Our target is a YdhG-like domain-containing protein from Actinomycetes. The site we are looking at is a set of beta strands and the loops around them, where small and nonpolar side chains lie among serines, threonines and basic residues.

Here is the target: MPSDEVDEYVRSTLPEHHRSVVAALRDLMRESAPEAAEVISRGSPAWKGDKILAIISHSKTHVTFAFARGAEFDDGHGLLEGVGKTTRHVKIKNLGALDRDALRDYIRQAVALDSGAA

And here is our starting design, a helical minibinder of 71 residues: SMEEILRSLREKYLAALREAKRAGGTPESMDHAFIFFENVVREYVQRYGLTEEDEERMYREMDKVLAEFEA

The two are predicted to dock like this:
């Protein structure tokens, strides 16, 4: 579910060169996790099913798409980064580098884990 | 100096990781600790005029911090 608060984050906080990537991520979440609420969590865009599925952050050079339970994913695509026990993230430099099939798969795995965690 | 910046970043990230652990160490709390780390990196890059190479070094150092914290 898109939110006015995330729209405001995109307008006021997010650097303009990251806007297309974030728009694509919002579309992918709407497509692959339609039941998840799009919210601001501690100042960052996030998607919440039963629990948080993913959070967006950014740096100068990339958008970060961080999956709270990404360490549990089957990573056949090889895009997940991170060394911790739970979180994994994907760094996305621009729209041309955004792998829609891989992200769609990761989002669906996040949803499946969240629905089975009950 | 870069050494001072990395030391400060390490201290802030460890504090965030400890707070997440006190909140139960859940996937959500740990994801927020990572996001906090990225916010600090972004702040330091802007404040100190750091390069992309400096930023990459910050990420590598913090991977070590997280690995040690969870060991």
């Amino acid at each position: 579910m898109p939110s006015d608060e995330v729209d405001e984050y995109v307008r006021s906080t997010l650097p303009e060169h990251h806007r297309s990537v974030v728009a694509a991520l919002r579309d992918l979440m709407r497509e692959s996790a339609p039941e998840a609420a799009e919210v601001i969590s501690r100042g960052s865009p996030a998607w919440k099913g039963d629990k948080i599925l993913a959070i967006i952050s950014h740096s100068k050079t990339h958008v970060t798409f961080a999956f709270a339970r990404g360490a549990e994913f089957d990573d056949g695509h090889g895009l997940l980064e991170g060394v911790g026990k739970t979180t994994r993230h994907v760094k996305i430099k621009n729209l041309g580098a955004l792998d829609r099939d891989a992200l769609r798969d990761y989002i669906r795995q996040a949803v499946a884990l969240d629905s089975g965690a009950a | 100096s870069m050494e001072e910046i990395l030391r400060s970043l390490r201290e802030k990230y460890l504090a965030a990781l400890r707070e997440a652990k006190r909140a139960g160490g859940t996937p959500e709390s740990m994801d927020h600790a990572f996001i906090f780390f990225e916010n600090v990196v972004r702040e330091y890059v802007q404040r100190y005029g750091l390069t992309e190479e400096d930023e990459e070094r910050m990420y590598r150092e913090m991977d070590k911090v997280l690995a040690e914290f969870e060991a």

The binder lays its second helix across the strands, while its third helix reaches the target loop around V83 to K85. We make each candidate from the running best and compare the two. All the structures and effects we discuss are a model's predictions, plausible but untested by experiment.

## Candidate 1

We begin with E28W, Y59Q and E70Y. In helix 2, E28 rests on target I52. In helix 3, Y59 lies against target K91, while E70 touches target G84 and hydrogen-bonds with K85. Predicted binding is much weaker. The model can no longer place the binder reliably, so we have no new contacts to tell us which edit is responsible.

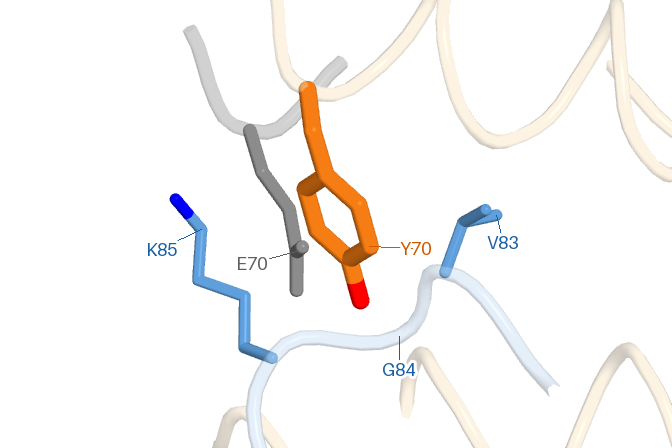
E70Y is shown with the old side chain in gray, the new one in orange, and target V83, G84 and K85 in blue. Dashes in these pictures mark polar contacts in a single prediction; the text goes by what most predictions agree on, which may be fewer bonds.

## Candidate 2

Next come A23E in helix 1 and A67V in helix 3. Neither alanine has a steady contact with the target. This candidate ranks better and becomes the running best. E23 forms a salt bridge with target R42, and V67 reaches target V83. Both plausibly extend the interface, one by pairing charges and the other by covering nonpolar surface, though we cannot divide the credit here.

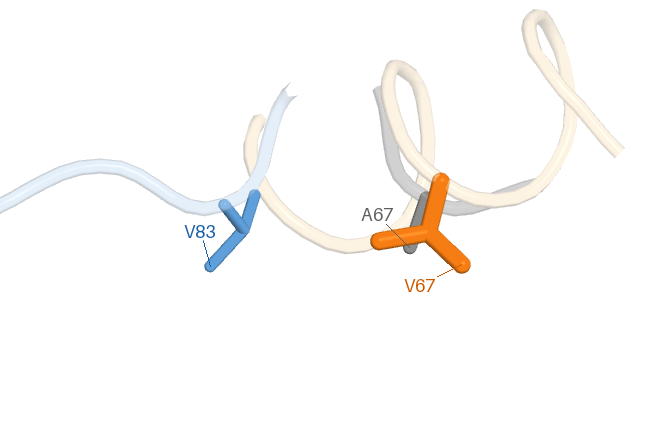
A67V is shown beside target V83.

## Candidate 3

Now we make P27L, E28I and H32E, all in helix 2. P27 sits against target A68, R69 and T86, and E28 against target I52. H32 hydrogen-bonds to target S41 and touches target R42 and I55. The calculation strongly disfavors the combination. No dependable bound arrangement emerges, perhaps because several neighboring supports change at once.

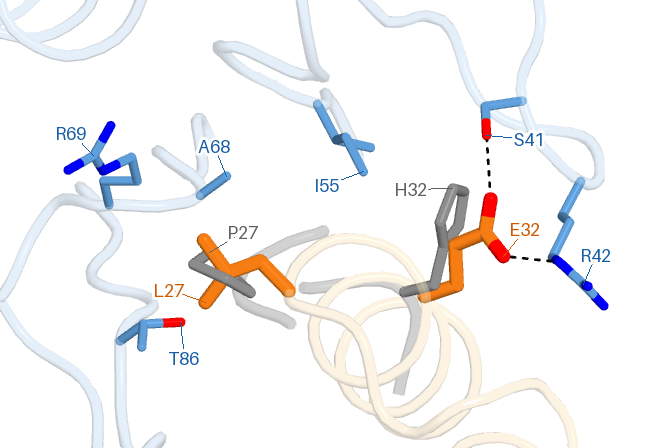
P27L and H32E appear with target S41, R42, I55, A68, R69 and T86.

## Candidate 4

H32N changes only that histidine, the partner of target S41, R42 and I55. The predicted effect is negative. Asparagine still touches target R42 but loses the other two, hydrogen bond included. It is probably too small to span what the ring spans.

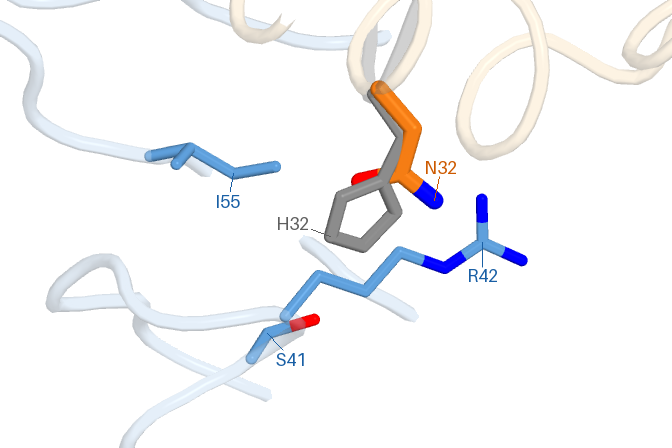
H32N is drawn with target S41, R42 and I55.

## Candidate 5

Here we pair I35F with D63I. In helix 2, I35 lies on target strand residues I55 and S57, and in helix 3, D63 touches target V83. This is expected to be a much weaker binder. Its placement becomes uncertain. A phenyl ring may be too bulky against the strands, but D63I could also contribute.

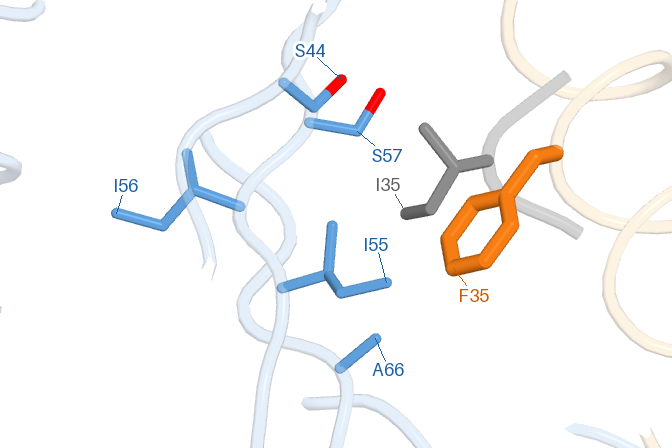
I35F appears with target S44, I55, I56, S57 and A66.

## Candidate 6

I35V and E70D each remove a carbon, one from the side chain on target I55 and S57, the other from the side chain on target G84 and K85. The candidate ranks worse. V35 keeps both partners, whereas D70 only touches target K85, without the hydrogen bonds. That points to a looser hold on the loop as the likelier cause.

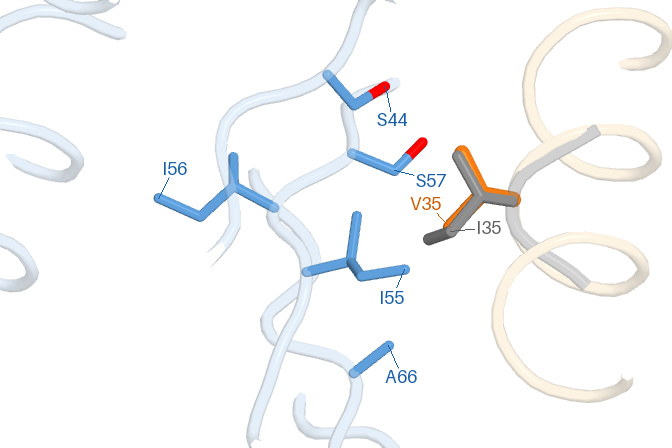
I35V is shown near target I55, S57 and A66.

## Candidate 7

We now combine I35A, Y59S and E70Y. On the target, the old residues meet I55 and S57, then K91, then G84 and K85, respectively. The predicted effect is strongly negative. A35 and S59 hardly reach their partners, and Y70 lies on the loop without hydrogen bonds. Binder D31 also stops resting on target T87. The cost probably reflects several losses adding up.

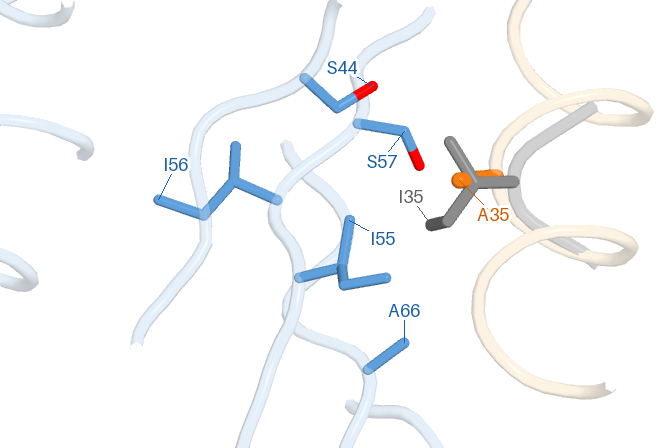
I35A is drawn with target S44, I55 and S57.

## Candidate 8

Take H32Q, I35L and E70H together. H32 hydrogen-bonds to target S41, I35 covers target I55 and S57, and E70 holds target K85. Predicted binding is far weaker. The model settles on no trustworthy complex, so contacts cannot explain the result, and we cannot judge the leucine or either other edit separately.

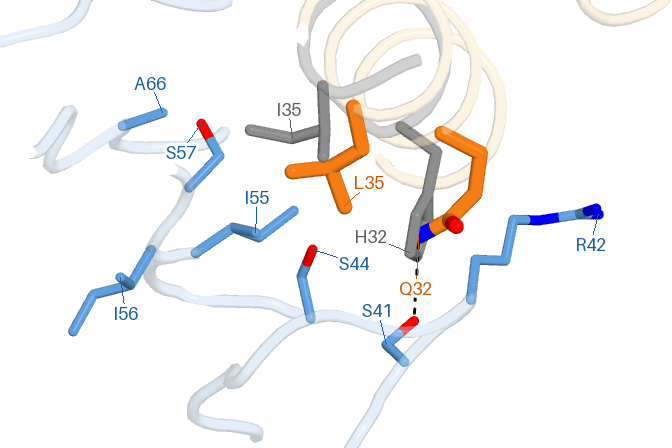
I35L and H32Q appear with target S41, R42, I55 and S57.

## Candidate 9

E38L replaces a helix 2 glutamate that hydrogen-bonds to target S57 and T64. It ranks far worse. With no reliable placement to inspect, we can only infer that this version of the binder depends on those bonds to the target's hydroxyls, which a leucine side chain cannot make.

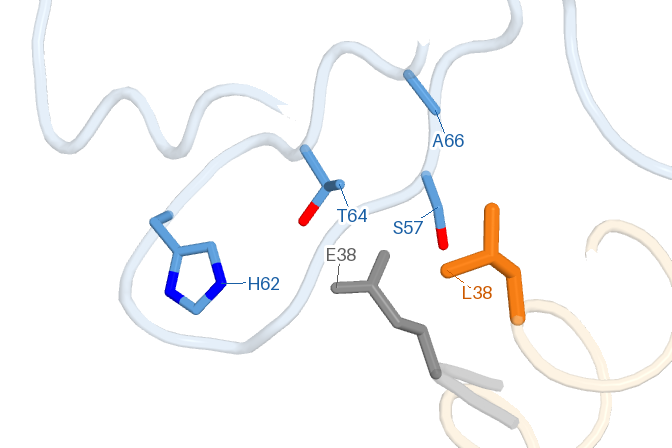
E38L is shown with target S57, H62, T64 and A66.

## Candidate 10

With D31I we change a helix 2 aspartate lying among target I55, A66, A68 and T87. It hydrogen-bonds to the backbone of A68 and, through its own backbone, to T87. Predicted binding is stronger, and we carry I31 forward.

The isoleucine gives up those bonds but keeps the same neighbors and adds target F67. Binder F34 gains target T87, while a few contacts lapse, including binder I35 with target S57. This largely nonpolar patch probably makes a charge costly to bury.

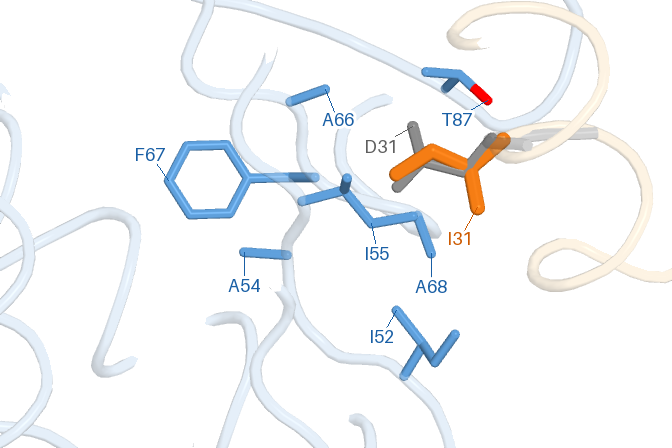
D31I is drawn among target I55, A66, F67, A68 and T87.

## Candidate 11

Our next edits are F34N, E38D and L66T. In helix 2, F34 covers target T64, A66, T87 and H89, and E38 bonds to target S57 and T64. In helix 3, L66 touches target V83 and G84. The calculation disfavors this set. N34 only grazes target T87, D38 keeps just target S57, and T66 just target V83. Losing the ring's broad coverage is a plausible cause, though all three side chains lose partners.

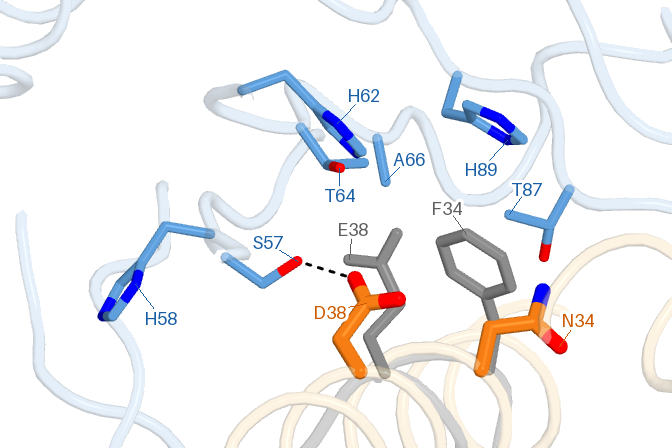
E38D and F34N appear with target S57, T64, A66, T87 and H89.

## Candidate 12

I31L changes the branching of the side chain on the target patch around I55 and A66, and E70R reverses the charge beside target G84 and K85. We get what is expected to be a weaker binder. L31 loses target T87, and R70 retains only its backbone's hydrogen bond to target K85. Binder L66 and V67 also lose contacts with that loop. Repulsion between arginine and lysine may be involved, as may leucine's different shape.

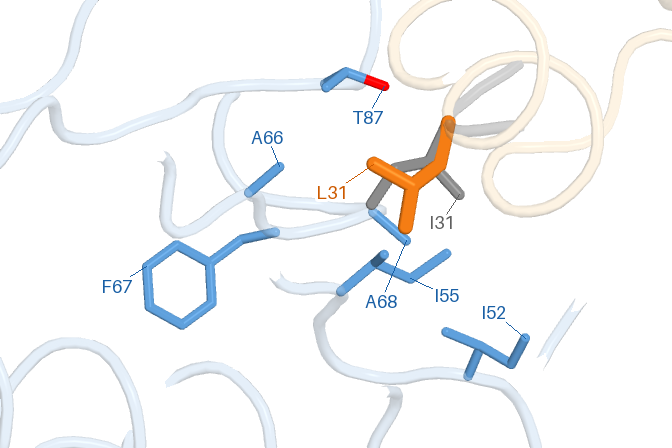
I31L is shown with target I55, A66, F67, A68 and T87.

## Candidate 13

Along helix 3 we make E55R, Y59R and E70N. E55 hydrogen-bonds to target S59, Y59 leans on target K91, and E70 bonds with target K85. The predicted effect is large and negative. R55 and N70 touch their partners without hydrogen bonds, and R59 has no lasting contact. The binder shifts, breaking the bond from its E38 to target S57 and the salt bridge from its E52 to target K93. So much added positive charge probably suits this lysine-rich surface poorly.

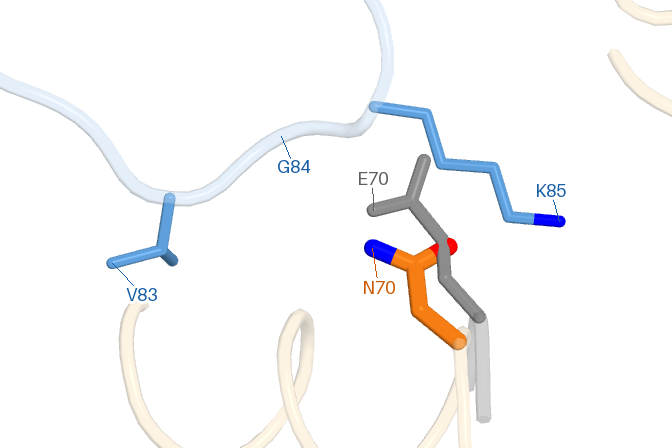
E70N is drawn beside target V83, G84 and K85.

## Candidate 14

F37M changes a helix 2 residue with no steady target contact. Predicted binding is about the same, and we keep F37. Methionine finds no partner either, so this position seems to contribute little directly. The hydrogen bond from binder E55 to target S59 disappears without evident cost.

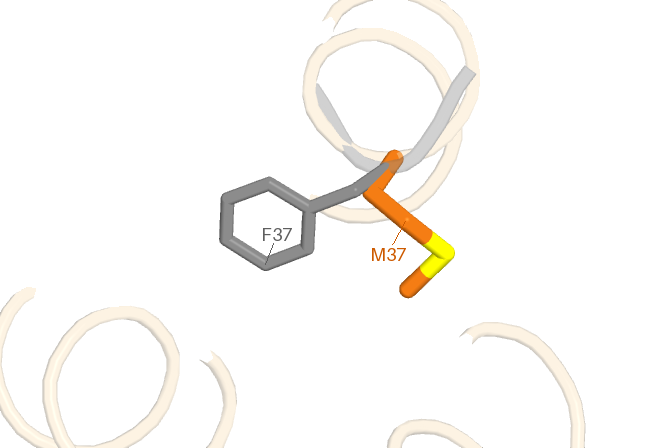
F37M is shown with no target residue near enough to draw.

## Candidate 15

Now consider E23N, R42E and E70R, bearing in mind that both chains have an R42. Binder E23 pairs with target R42, binder R42 in helix 2 bonds to the backbone of target H58, and E70 holds target K85. The candidate ranks worse. N23 loses the salt bridge, and E42 turns to target S59 and the K60 backbone. R70 keeps only part of the bonding to target K85, and binder L66 and V67 again lose loop contacts. That repetition casts suspicion on E70R without isolating it.

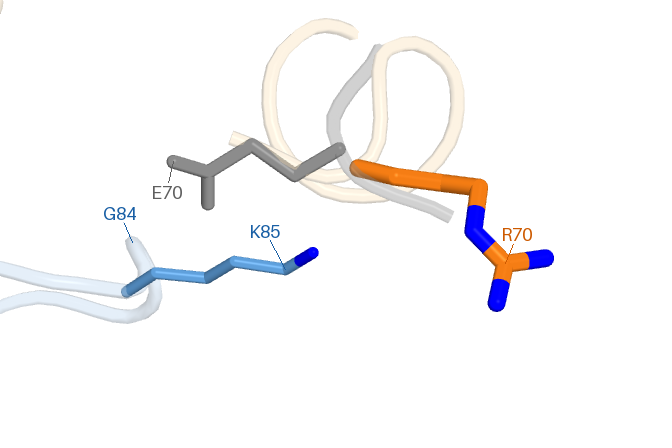
E70R appears with target G84 and K85.

## Candidate 16

I31A and I35V shrink two side chains that share target I55, with I31 also covering target A66 to A68 and T87. The ranking is essentially unchanged, and the running best stays. A31 touches target A68 and regains the backbone hydrogen bond to T87, while V35 meets target I55 and S57. These gains may offset the lost packing. The result also suggests that removing the charge at position 31 matters more than adding bulk.

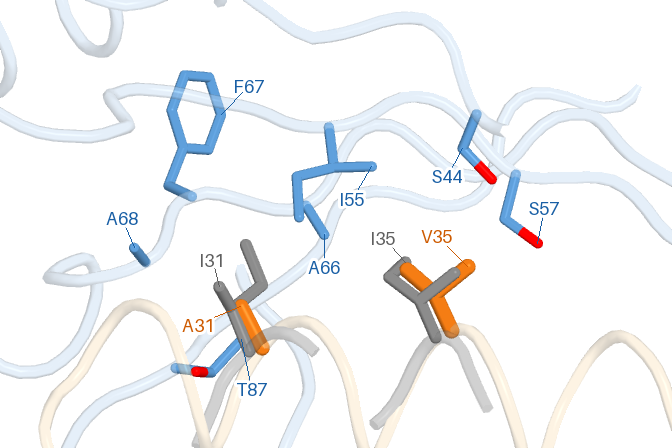
I31A and I35V are drawn with target I55, S57, A68 and T87.

## Candidate 17

R42T replaces the binder arginine that touches target H58 and bonds to its backbone. The predicted effect is neutral, so we keep the arginine. Threonine makes the same hydrogen bond and rests on target S59, suggesting that a long, positive side chain is dispensable here.

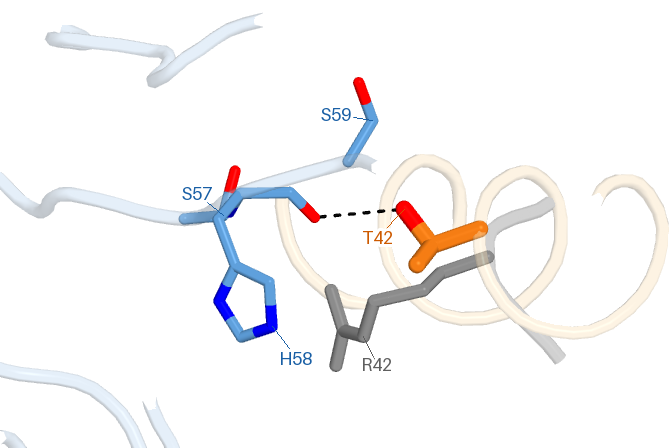
Binder R42T is shown with target S57, H58 and S59.

## Candidate 18

Here we combine I35V, E38L and E55N. I35 touches target I55, E38 hydrogen-bonds to target S57 and T64, and E55 to target S59. The calculation favors this candidate, and all three edits enter the running best.

V35 stays on target I55, L38 lies against target S57 and T64, and N55 only brushes target S59. Binder F34 loses target T64, but binder N39 now hydrogen-bonds to target S44 and S57, and binder E28 forms a salt bridge with target K48.

Recall that E38L alone is strongly disfavored in candidate 9. Now it has I31, V35 and N55 for company, which may let the helix settle so that N39 takes over the polar role. We cannot tell which companion matters most.

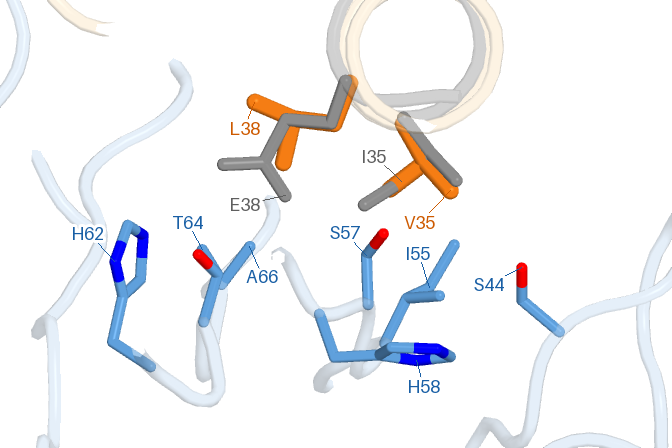
E38L and I35V appear with target S44, I55, S57 and T64.

## Candidate 19

E23S replaces the helix 1 glutamate paired with target R42. Predicted binding hardly changes, and we keep E23. Serine makes no steady contact, and a salt bridge from binder E56 to target K91 also goes. These charge pairs may be worth little because water competes for them, which hints that A67V is the more useful edit in candidate 2.

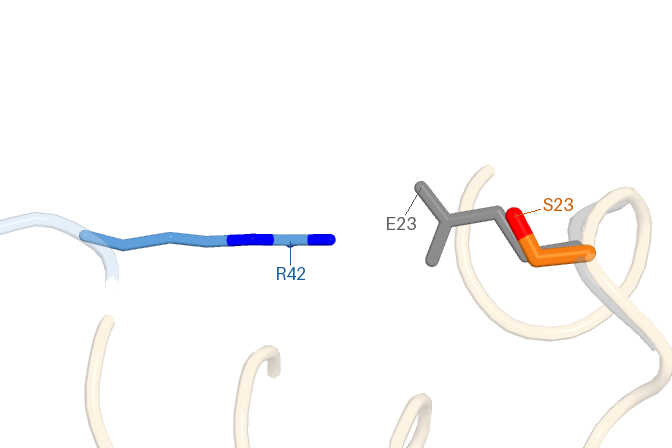
E23S is drawn beside target R42.

## What this target wants

The best design overall is candidate 18, carrying A23E, D31I, I35V, E38L, E55N and A67V. It ranks far better than the start, and the model is confident in its interface.

Here is its sequence: SMEEILRSLREKYLAALREAKREGGTPESMIHAFVFFLNVVREYVQRYGLTEEDNERMYREMDKVLVEFEA

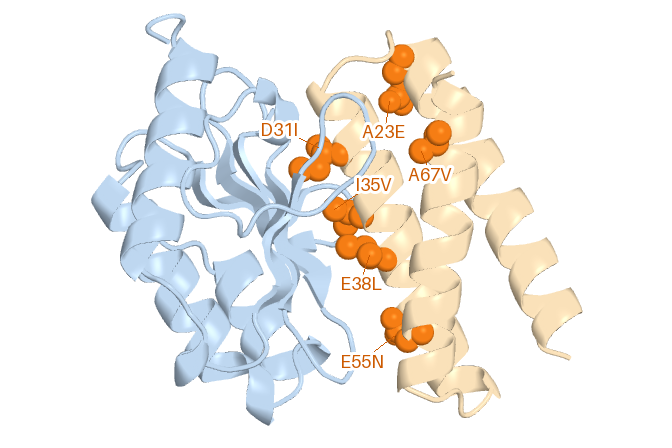
The whole final complex shows the target in pale blue, the binder in pale orange, and side chains that differ from the start as orange spheres.

The predictions favor a mostly nonpolar face on helix 2, laid across the target's strands. At binder position 31, isoleucine is preferred to aspartate, and alanine is tolerated alongside V35. The favored face also has an aromatic ring at 34 over target A66, T87 and H89, and valine or isoleucine at 35 on target I55. Other residues at 35 appear only in strongly disfavored combinations.

Around that face, the predictions favor partners for the target's hydroxyls: histidine at binder position 32 for target S41, and either E38 or, with leucine at 38, N39 for target S57. That leucine has to be judged together with its neighbors.

On helix 3, they favor Y59 against target K91, nonpolar L66 and V67 on target G84 and V83, and glutamate at 70 bonded to target K85. Binder positions 23, 37 and 42 each tolerate the single edit tried there. What the predictions suggest we avoid is adding positive charge to helix 3, trading the rings at 32, 34 or 59 for polar side chains that reach less of the target, and removing central hydrogen bonds with nothing to replace them.